Student: The target is a GH16 domain-containing protein from Apophysomyces, possibly a single domain of it.

Target sequence: MKTTSVGGTVAAFYFYRNVSSEIDVESLSKIQNPWQTYFAIQPQIYEPDGSASNITHEKHTLDFNPTEAFHEYRFDWSPGAVNFYIDGQYMRTMNQNVPSSPGRLMINHWSDGNPNFSGGPPAEEATLEIANLTLFFNSSEFTAPPVCHSTQEPCNVSGN

Starting nanobody, numbered sequentially like the target: QVQLVETGGGLVQAGGSLRLSCAASGNLSGLAMMGWFRQAPGKQRELVAAIVNYEYLQYADSVKGRFTISRDNTKGSVYLQMNSLKPEDTAVYYCAAAEYASRTIGEYYWGRGTQVTVSS

Folding the sequences together gives this model.
């Protein structure tokens, strides 16, 4: 993805089944210098003091300008774990509230006009550019998942 | 902007019940959590109960089994049913809302608070 430098939008790359089963990689274009992205699993967990727990939410500072070049944003969803990567670099694992049922992969670029979230509307045309989308998945409707070797790496699968 | 207004506070005897209401208005899209906080004199504000993503409930250990949070999604109202009240529940109760990107309570929307006083 190559994100917009025009403030007031949300670029979202996410797994969605319902409000209680979701994996997010989101960037708010109003947040610049340092540039940031969010990793999250829904529902979020909150601490006793009311703050958002790092268990299901991370504000990640990028070491690059995401508006000047394409970068790879990736999550690997396995049973009981989600691993997050940027440009092939491992960032972290989340293991609470991990989705356990099928859903959809989604990409949205949107604004809600909320000054406390997107900060939109954008003042001018804002463009999210997608160069590639790669999806590896197991079909579980009526067949067993493809067998992987003993490694913990993702497998290539035949599409259904 | 989100605006939150609490009602339903008051004086009650120990063992009694109160129901707090929070009227929410403005742009409610992008909210990940709505909930109730309380602050007793000389203490820090603490989370009492929260609704996360419209359906997941979290409670402070001190109120589990006694307090129930609920939401009217059509009105955007949030309620706190407080049963078996104890003197240690005496505090100002605040309605709050958090966006998906918010990490700290300073980033939340806050109501003005409503006083709850539980007498022995």
């Amino acid at each position: 993805m190559k994100t917009t430098s025009v403030g007031g939008t949300v670029a979202a790359f996410y797994f969605y089944r319902n409000v209680s089963s979701e994996i997010d990689v989101e960037s708010l274009s109003k947040i610049q210098n340092p540039w940031q992205t969010y990793f999250a699993i829904q529902p979020q967990i909150y601490e006793p003091d009311g703050s958002a727990s790092n268990i299901t939410h991370e504000k990640h500072t990028l070491d690059f300008n995401p508006t000047e070049a394409f970068h790879e944003y990736r999550f690997d969803w396995s049973p009981g774990a989600v691993n997050f990567y940027i440009d092939g670099q491992y960032m972290r694992t989340m293991n609470q509230n991990v989705p356990s049922s099928p859903g959809r992969l989604m990409i949205n670029h949107w604004s809600d006009g909320n000054p406390n979230f997107s900060g939109g509307p954008p003042a001018e045309e804002a463009t999210l550019e997608i160069a590639n989308l790669t999806l590896f998945f197991n079909s579980s409707e009526f067949t067993a998942p493809p067998v992987c070797h003993s490694t913990q790496e993702p497998c290539n699968v035949s599409g259904n | 902007q989100v605006q939150l207004v609490e009602t339903g506070g008051g004086l009650v005897q120990a063992g009694g019940s109160l129901r707090l209401s929070c009227a929410a208005s403005g742009n409610l899209s992008g909210l990940a959590m709505m909930g109730w906080f309380r602050q007793a004199p000389g203490k820090q504000r603490e989370l009492v109960a929260a609704i996360v993503n419209y359906e997941y409930l979290q409670y402070a250990d001190s109120v589990k089994g006694r307090f129930t949070i609920s939401r009217d999604n059509t009105k955007g109202s949030v309620y706190l049913q407080m049963n078996s009240l104890k003197p240690e529940d005496t505090a100002v109760y605040y309605c709050a809302a958090a966006e998906y990107a918010s990490r700290t309570i300073g980033e939340y929307y806050w109501g003005r608070g409503t006083q709850v006083t539980v007498s022995s």

Tutor: Every structure and outcome here is predicted by a model, and no binding has been measured.

Student: Would E55V likely compromise the binder's hold on the target?

Tutor: Unlikely; the predicted hold stays about the same. Glu55 in CDR2 rests on the target's Val19 and hydrogen-bonds to its Ser20, whereas valine only grazes Ser20. Those contacts seem dispensable, and we keep the starting sequence as the working design.

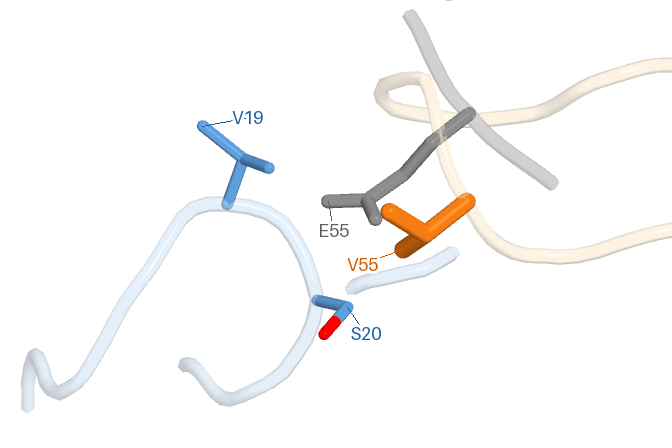
E55V near target Val19 and Ser20, with the old side chain gray, the new one orange and target residues blue. Only one of the repeated predictions is pictured each time, with dashes for its possible hydrogen bonds; the text follows the consensus of the predictions, so the two can differ.

Student: In the model, does Y56S tighten or loosen the complex?

Tutor: Neither; the modelled complex is about as tight. Tyr56 in CDR2 lies against the target's Pro43. Serine keeps that contact and adds a hydrogen bond to target Ser20, so the ring appears unnecessary. The working design stands.

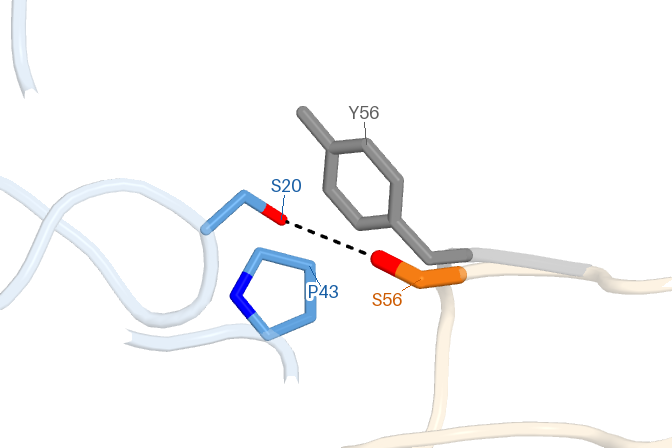
Y56S with target Ser20 and Pro43.

Student: Is N53Y+E99M a predicted upgrade?

Tutor: No, a large downgrade. Asn53 in CDR2 hydrogen-bonds to the target's Gln42 and Val19 backbone, and Glu99 in CDR3 to its Asn114. The mutant cannot be placed with confidence. Swapping two polar side chains for greasier ones may be the cause, but their effects can't be separated.

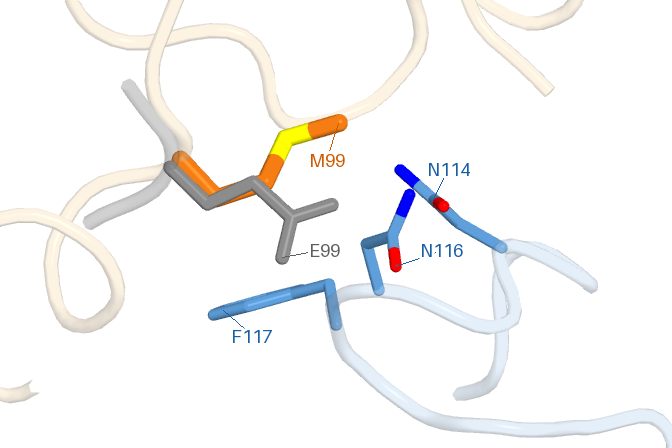
E99M overlaid on the earlier pose, with target Asn114, Asn116 and Phe117.

Student: Would A98L likely weaken the hold?

Tutor: Unlikely; it would probably tighten. Ala98 in CDR3 scarcely reaches the target's Tyr46, while leucine packs against it, plausibly filling a gap beside the ring. The pose shifts too, and binder Arg103 trades its hydrogen bonds to the target backbone for a salt bridge with target Glu26. This mutant becomes the working design.

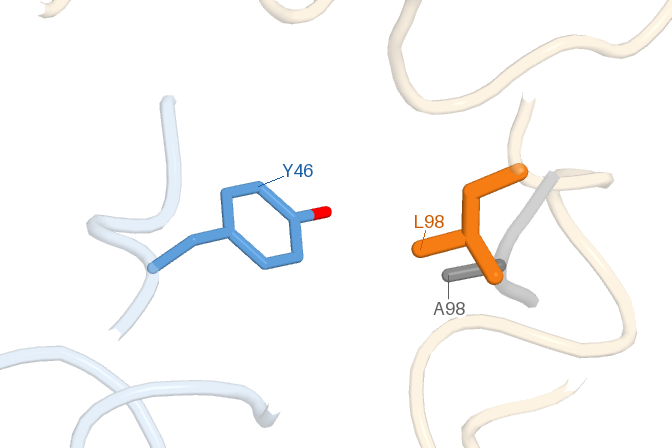
A98L beside target Tyr46.

Student: Does E55Q+Y100F+Y108H tighten or loosen the modelled complex?

Tutor: It loosens it greatly. Binder Gln55 keeps the hydrogen bond to target Ser20, and CDR3 position 100 goes from slight contact to nothing steady. Tyr108, also in CDR3, packs on target Gly50 and hydrogen-bonds to its backbone, but the shorter histidine hardly reaches it. That is my suspect, though three mutations share the result.

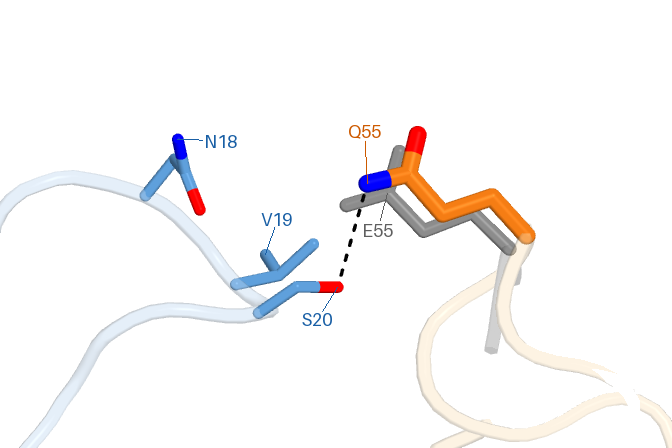
E55Q with target Asn18, Val19 and Ser20.

Student: Is N53D an upgrade in the predictions?

Tutor: No, a downgrade. Aspartate still sits against the target's Val19 and gains a backbone hydrogen bond to its Ser20, but the bonds to Gln42 and the Val19 backbone disappear. Asparagine's amide can donate hydrogen bonds and a carboxylate cannot, which may explain the loss.

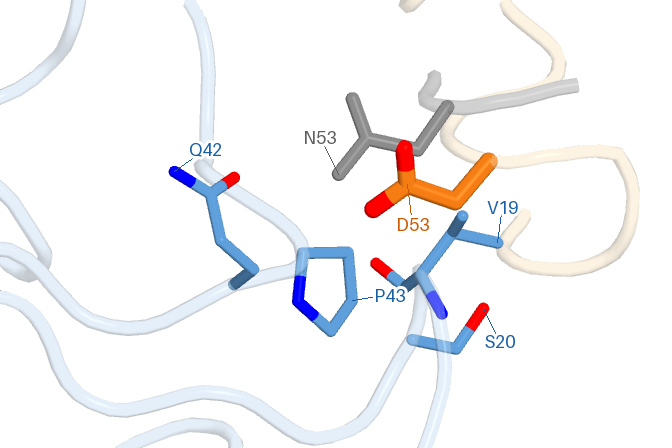
N53D among target Val19, Ser20, Gln42 and Pro43.

Student: Would Q58E+L98I be expected to compromise the hold?

Tutor: Yes, likely severely. Gln58 in CDR2 hydrogen-bonds to the backbone of target Tyr46, and both it and binder Leu98 pack against that residue. The mutant adopts another pose, with Glu58 on target Val19 and Ile98 lacking a stable partner. Losing both grips on Tyr46 may matter, but neither mutation can be singled out.

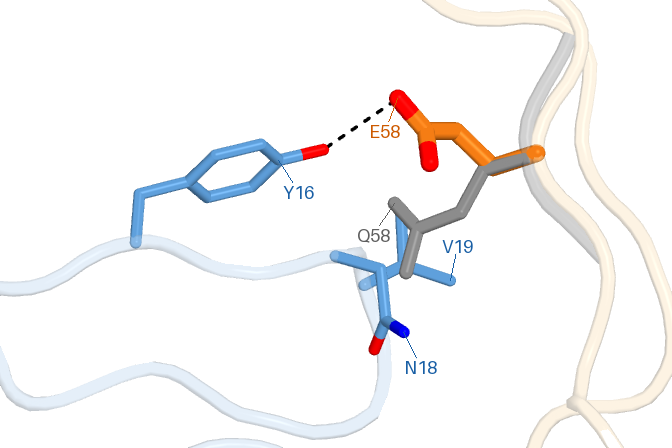
Q58E with the old binder overlaid on the new pose, near target Tyr16, Asn18 and Val19.

Student: In the model, which way does T104L+E107Q+Y108R move the complex?

Tutor: It becomes much looser. In CDR3, Thr104 nestles against the target's Tyr38 and His57, while leucine only skims Tyr38. Binder Gln107 retains the hydrogen bond to target Asn116, and Arg108 keeps the Gly50 contacts and adds a bond to the target's Asp49 backbone. The visible loss is at 104, though that doesn't clear the others.

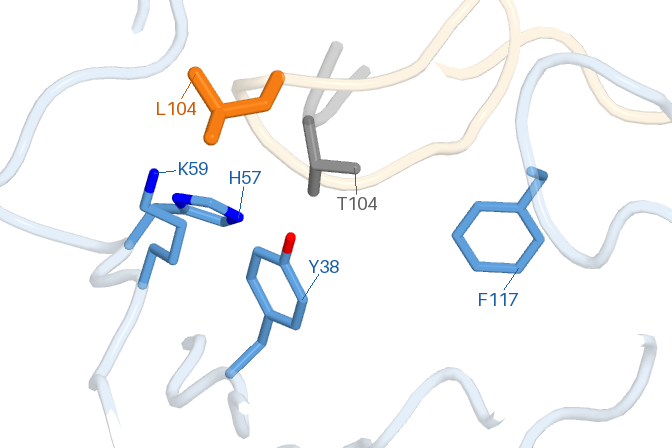
T104L with target Tyr38, His57, Lys59 and Phe117.

Student: Is V52T+S102D a computed upgrade?

Tutor: No, a downgrade. Val52 in CDR2 packs against the target's Pro43 and Tyr46, and the similarly sized but polar threonine holds neither. In CDR3, Ser102 just brushes target Asn116, whereas aspartate lies on Phe117. Both mutations add polarity near nonpolar rings, which may be unfavorable.

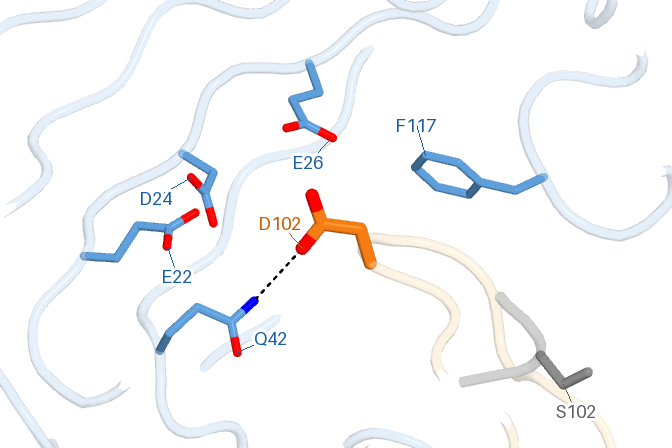
S102D with the old binder overlaid on the new pose, near target Glu22, Asp24, Glu26, Gln42 and Phe117.

Student: Would N53Y+S102A likely loosen the binder's grip?

Tutor: Yes, it would probably weaken. Binder Tyr53 covers the target's Val19, Ser20 and Pro43 but loses asparagine's hydrogen bonds, and binder Ala102 meets target Phe117. As with aspartate, packing at 53 may be a poor substitute for the amide, although S102A could contribute.

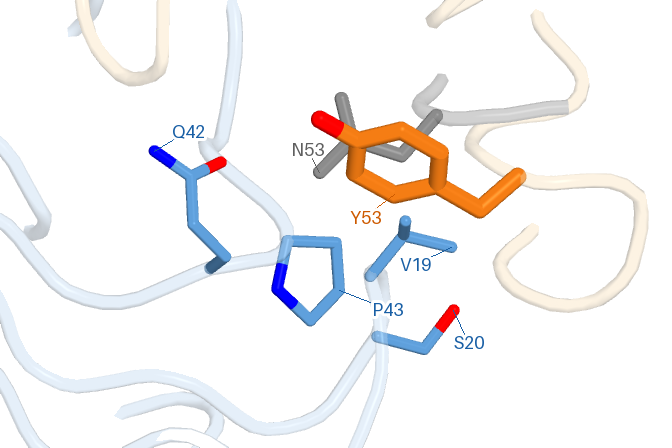
N53Y among target Val19, Ser20, Gln42 and Pro43.

Student: Does A32K+V52M+R103G tighten or loosen the predicted complex?

Tutor: It loosens it sharply. Position 32 in CDR1 remains marginal, and binder Met52 keeps valine's partners. Glycine at 103 removes the salt bridge to target Glu26, and binder Glu99 ends up near the like-charged target Asp112. Poorer charge pairing and a floppier CDR3 are plausible causes, neither isolated here.

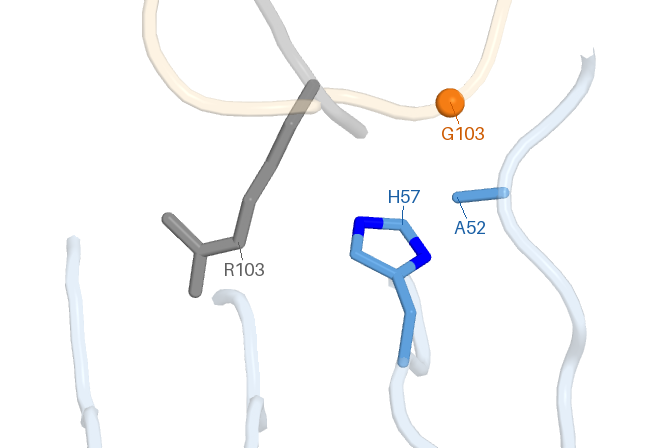
R103G with the old binder overlaid on the new pose, near target Ala52 and His57.

Student: Does Y56A come out as an upgrade?

Tutor: No, more of a predicted sidegrade. Alanine keeps the contact with target Pro43 and gives up Asn97, again suggesting the ring is optional. Binder Arg103 also loses its salt bridge, so that bond alone probably doesn't explain the previous result. We stay with the A98L design.

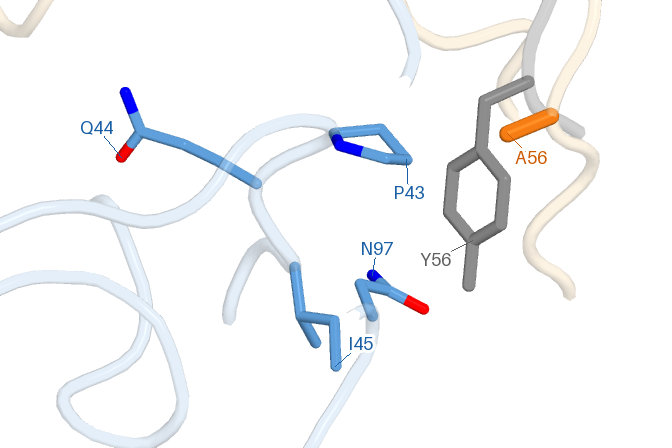
Y56A with target Pro43, Gln44, Ile45 and Asn97.

Student: Would Q58V+A101Q+I105L likely compromise the hold?

Tutor: Yes, likely by a lot. In CDR3, Ala101 lies against the target's Asn114 and Phe117, and Ile105 against its Asn116. Valine at 58 lacks an amide for bonding to the target's Tyr46 backbone, but the model finds no reliable placement, so the cause stays uncertain.

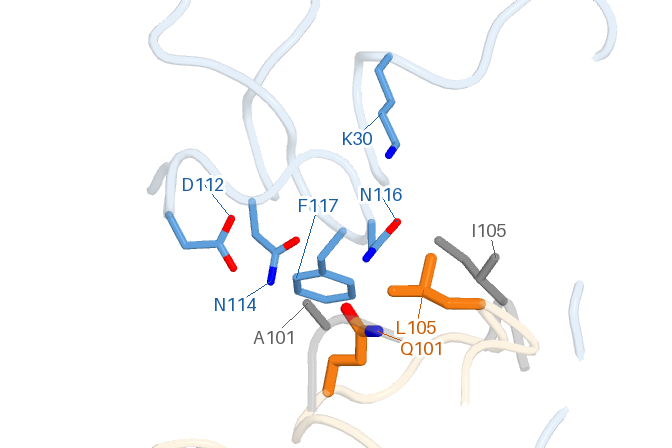
A101Q and I105L overlaid on the earlier pose, with target Lys30, Asp112, Asn114, Asn116 and Phe117.

Student: In the model, does Y108E tighten or loosen the complex?

Tutor: It loosens it drastically, leaving no trustworthy pose. Target Gly50 has no side chain, so its exposed backbone suits a flat ring with a hydrogen-bonding hydroxyl. Glutamate removes that ring and may bring negative charge near the target's Asp49. Here a single mutation accounts for the result.

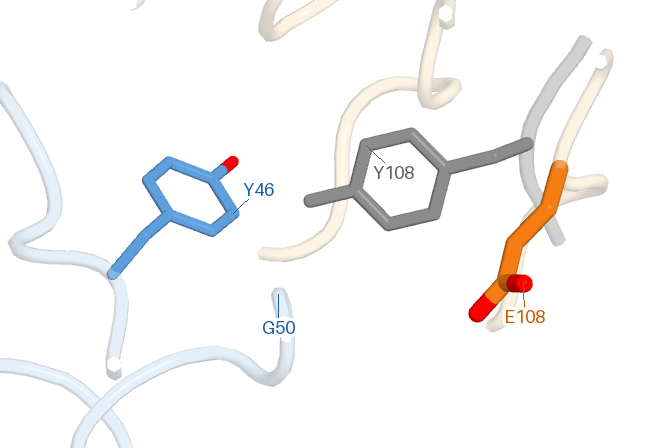
Y108E with target Tyr46 and Gly50.

Student: Is Y100R+A101R a predicted upgrade?

Tutor: Yes, an upgrade, and our new working design. Tyr100 only grazes target Glu26, and Arg100 has no consistent partner. Arg101 keeps alanine's contact with target Phe117 but drops Asn114. The gains are next door, where binder Ser102 now hydrogen-bonds to the target's Glu26 and packs against its Trp110 and Phe117.

Positive charge may suit this acidic surface, though neither arginine earns the credit alone. The gain comes despite binder Asn53 losing its bond to target Gln42, and Arg103 its salt bridge to Glu26.

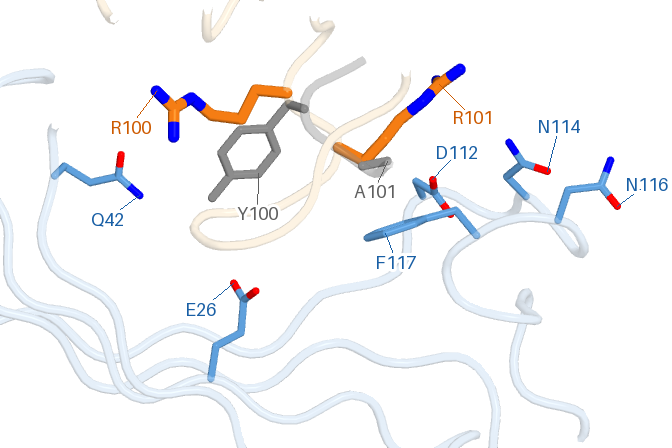
Y100R and A101R with target Glu26, Gln42, Asp112, Asn114, Asn116 and Phe117.

Student: Would L31I+M33F+V52I be expected to weaken the hold?

Tutor: Yes, likely weakening it. In CDR1, position 31 has no lasting contact either way, and Phe33 rests on target Tyr46 as methionine does. Binder Ile52 keeps Tyr46 but loses Pro43. The pose shifts and binder Ser102 leaves target Trp110 and Phe117, perhaps because extra bulk around Tyr46 displaces the binder.

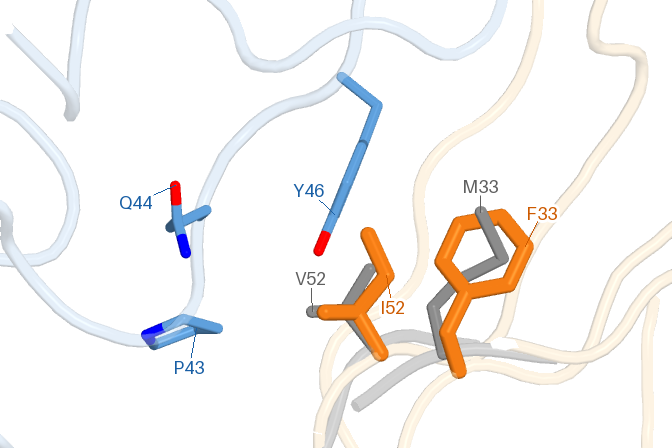
V52I and M33F with target Pro43, Gln44 and Tyr46.

Student: Does V52P+Y56W+S102T tighten or loosen the computed complex?

Tutor: It loosens it greatly. Binder Thr102 keeps the bond to target Glu26 and packs against Val10, Leu28 and Trp110. However, binder Pro52 leaves target Pro43 and Tyr46 for Val19, and Trp56 finds no steady partner. As the pose shifts, framework Phe37 and Leu47 release the target's Gly50 and Pro48. Proline may distort CDR2, but that is only an inference.

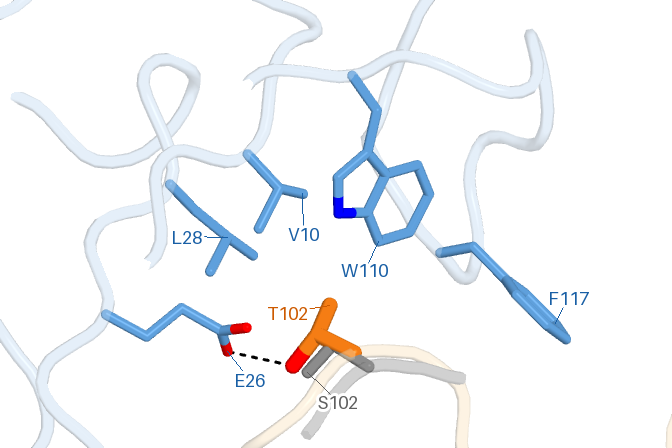
S102T with target Val10, Glu26, Leu28, Trp110 and Phe117.

Student: Is A32I+L98I+I105L an upgrade in the model?

Tutor: Yes, a predicted upgrade, and we carry it forward. Binder Ile32 grazes target Tyr46 as alanine does, and Ile98 packs on it as leucine does. Position 105, by now against the target's Leu28, Tyr38 and Phe117, keeps all three. These unchanged partners don't explain the gain, but CDR2 adds packing: Asn53 on target Pro43, and Tyr56 and Gln58 on target Ile45. L98I and I105L both appear in earlier, much poorer mutants, so a combination's result needn't apply to each member.

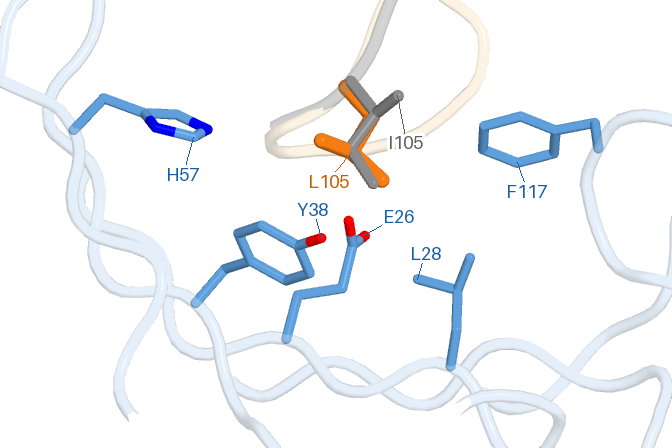
I105L with target Glu26, Leu28, Tyr38, His57 and Phe117.

Student: Which design is best overall?

Tutor: That last one, with A32I+A98I+Y100R+A101R+I105L relative to the start. It is predicted to bind far better than the starting nanobody, with a confidently modelled interface.

Final sequence: QVQLVETGGGLVQAGGSLRLSCAASGNLSGLIMMGWFRQAPGKQRELVAAIVNYEYLQYADSVKGRFTISRDNTKGSVYLQMNSLKPEDTAVYYCAAIERRSRTLGEYYWGRGTQVTVSS

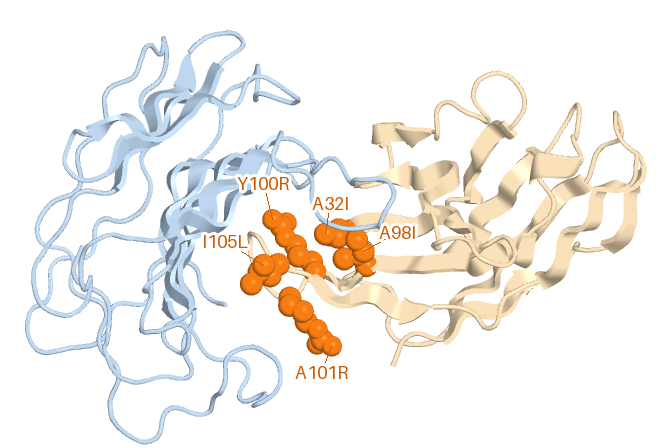
The whole final complex, with the target pale blue, the binder pale orange and side chains that differ from the start as orange spheres.

Student: So what does this target want from a binder?

Tutor: The predictions favor a grip on two regions. On the target loop from Pro43 to Gly50, they favor hydrophobic binder side chains around Tyr46: Met33, Val52, and leucine or isoleucine at 98. Binder Gln58 and Tyr108 hydrogen-bond to that loop's backbone, with framework Phe37 and Leu47 in support. Nearby, binder Asn53 offers a neutral amide to the target's Val19 backbone.

On the target's acidic strand and its aromatic neighbors, they favor a positively charged CDR3. In the final model, binder Arg100 and Arg103 form salt bridges with target Glu22, and the small hydroxyl side chains of Ser102 and Thr104 hydrogen-bond to Glu26. Binder Arg101 and Leu105 cover target Phe117, with Leu105 also reaching Leu28 and Tyr38.

Binder positions 55 and 56 tolerate the smaller residues tried alone. The clearest things to avoid are acidic side chains at 53 and 108. Replacing Val52, Gln58, Arg103 or Thr104 also accompanies weaker predicted binding, though only in combinations, so those warnings are less certain.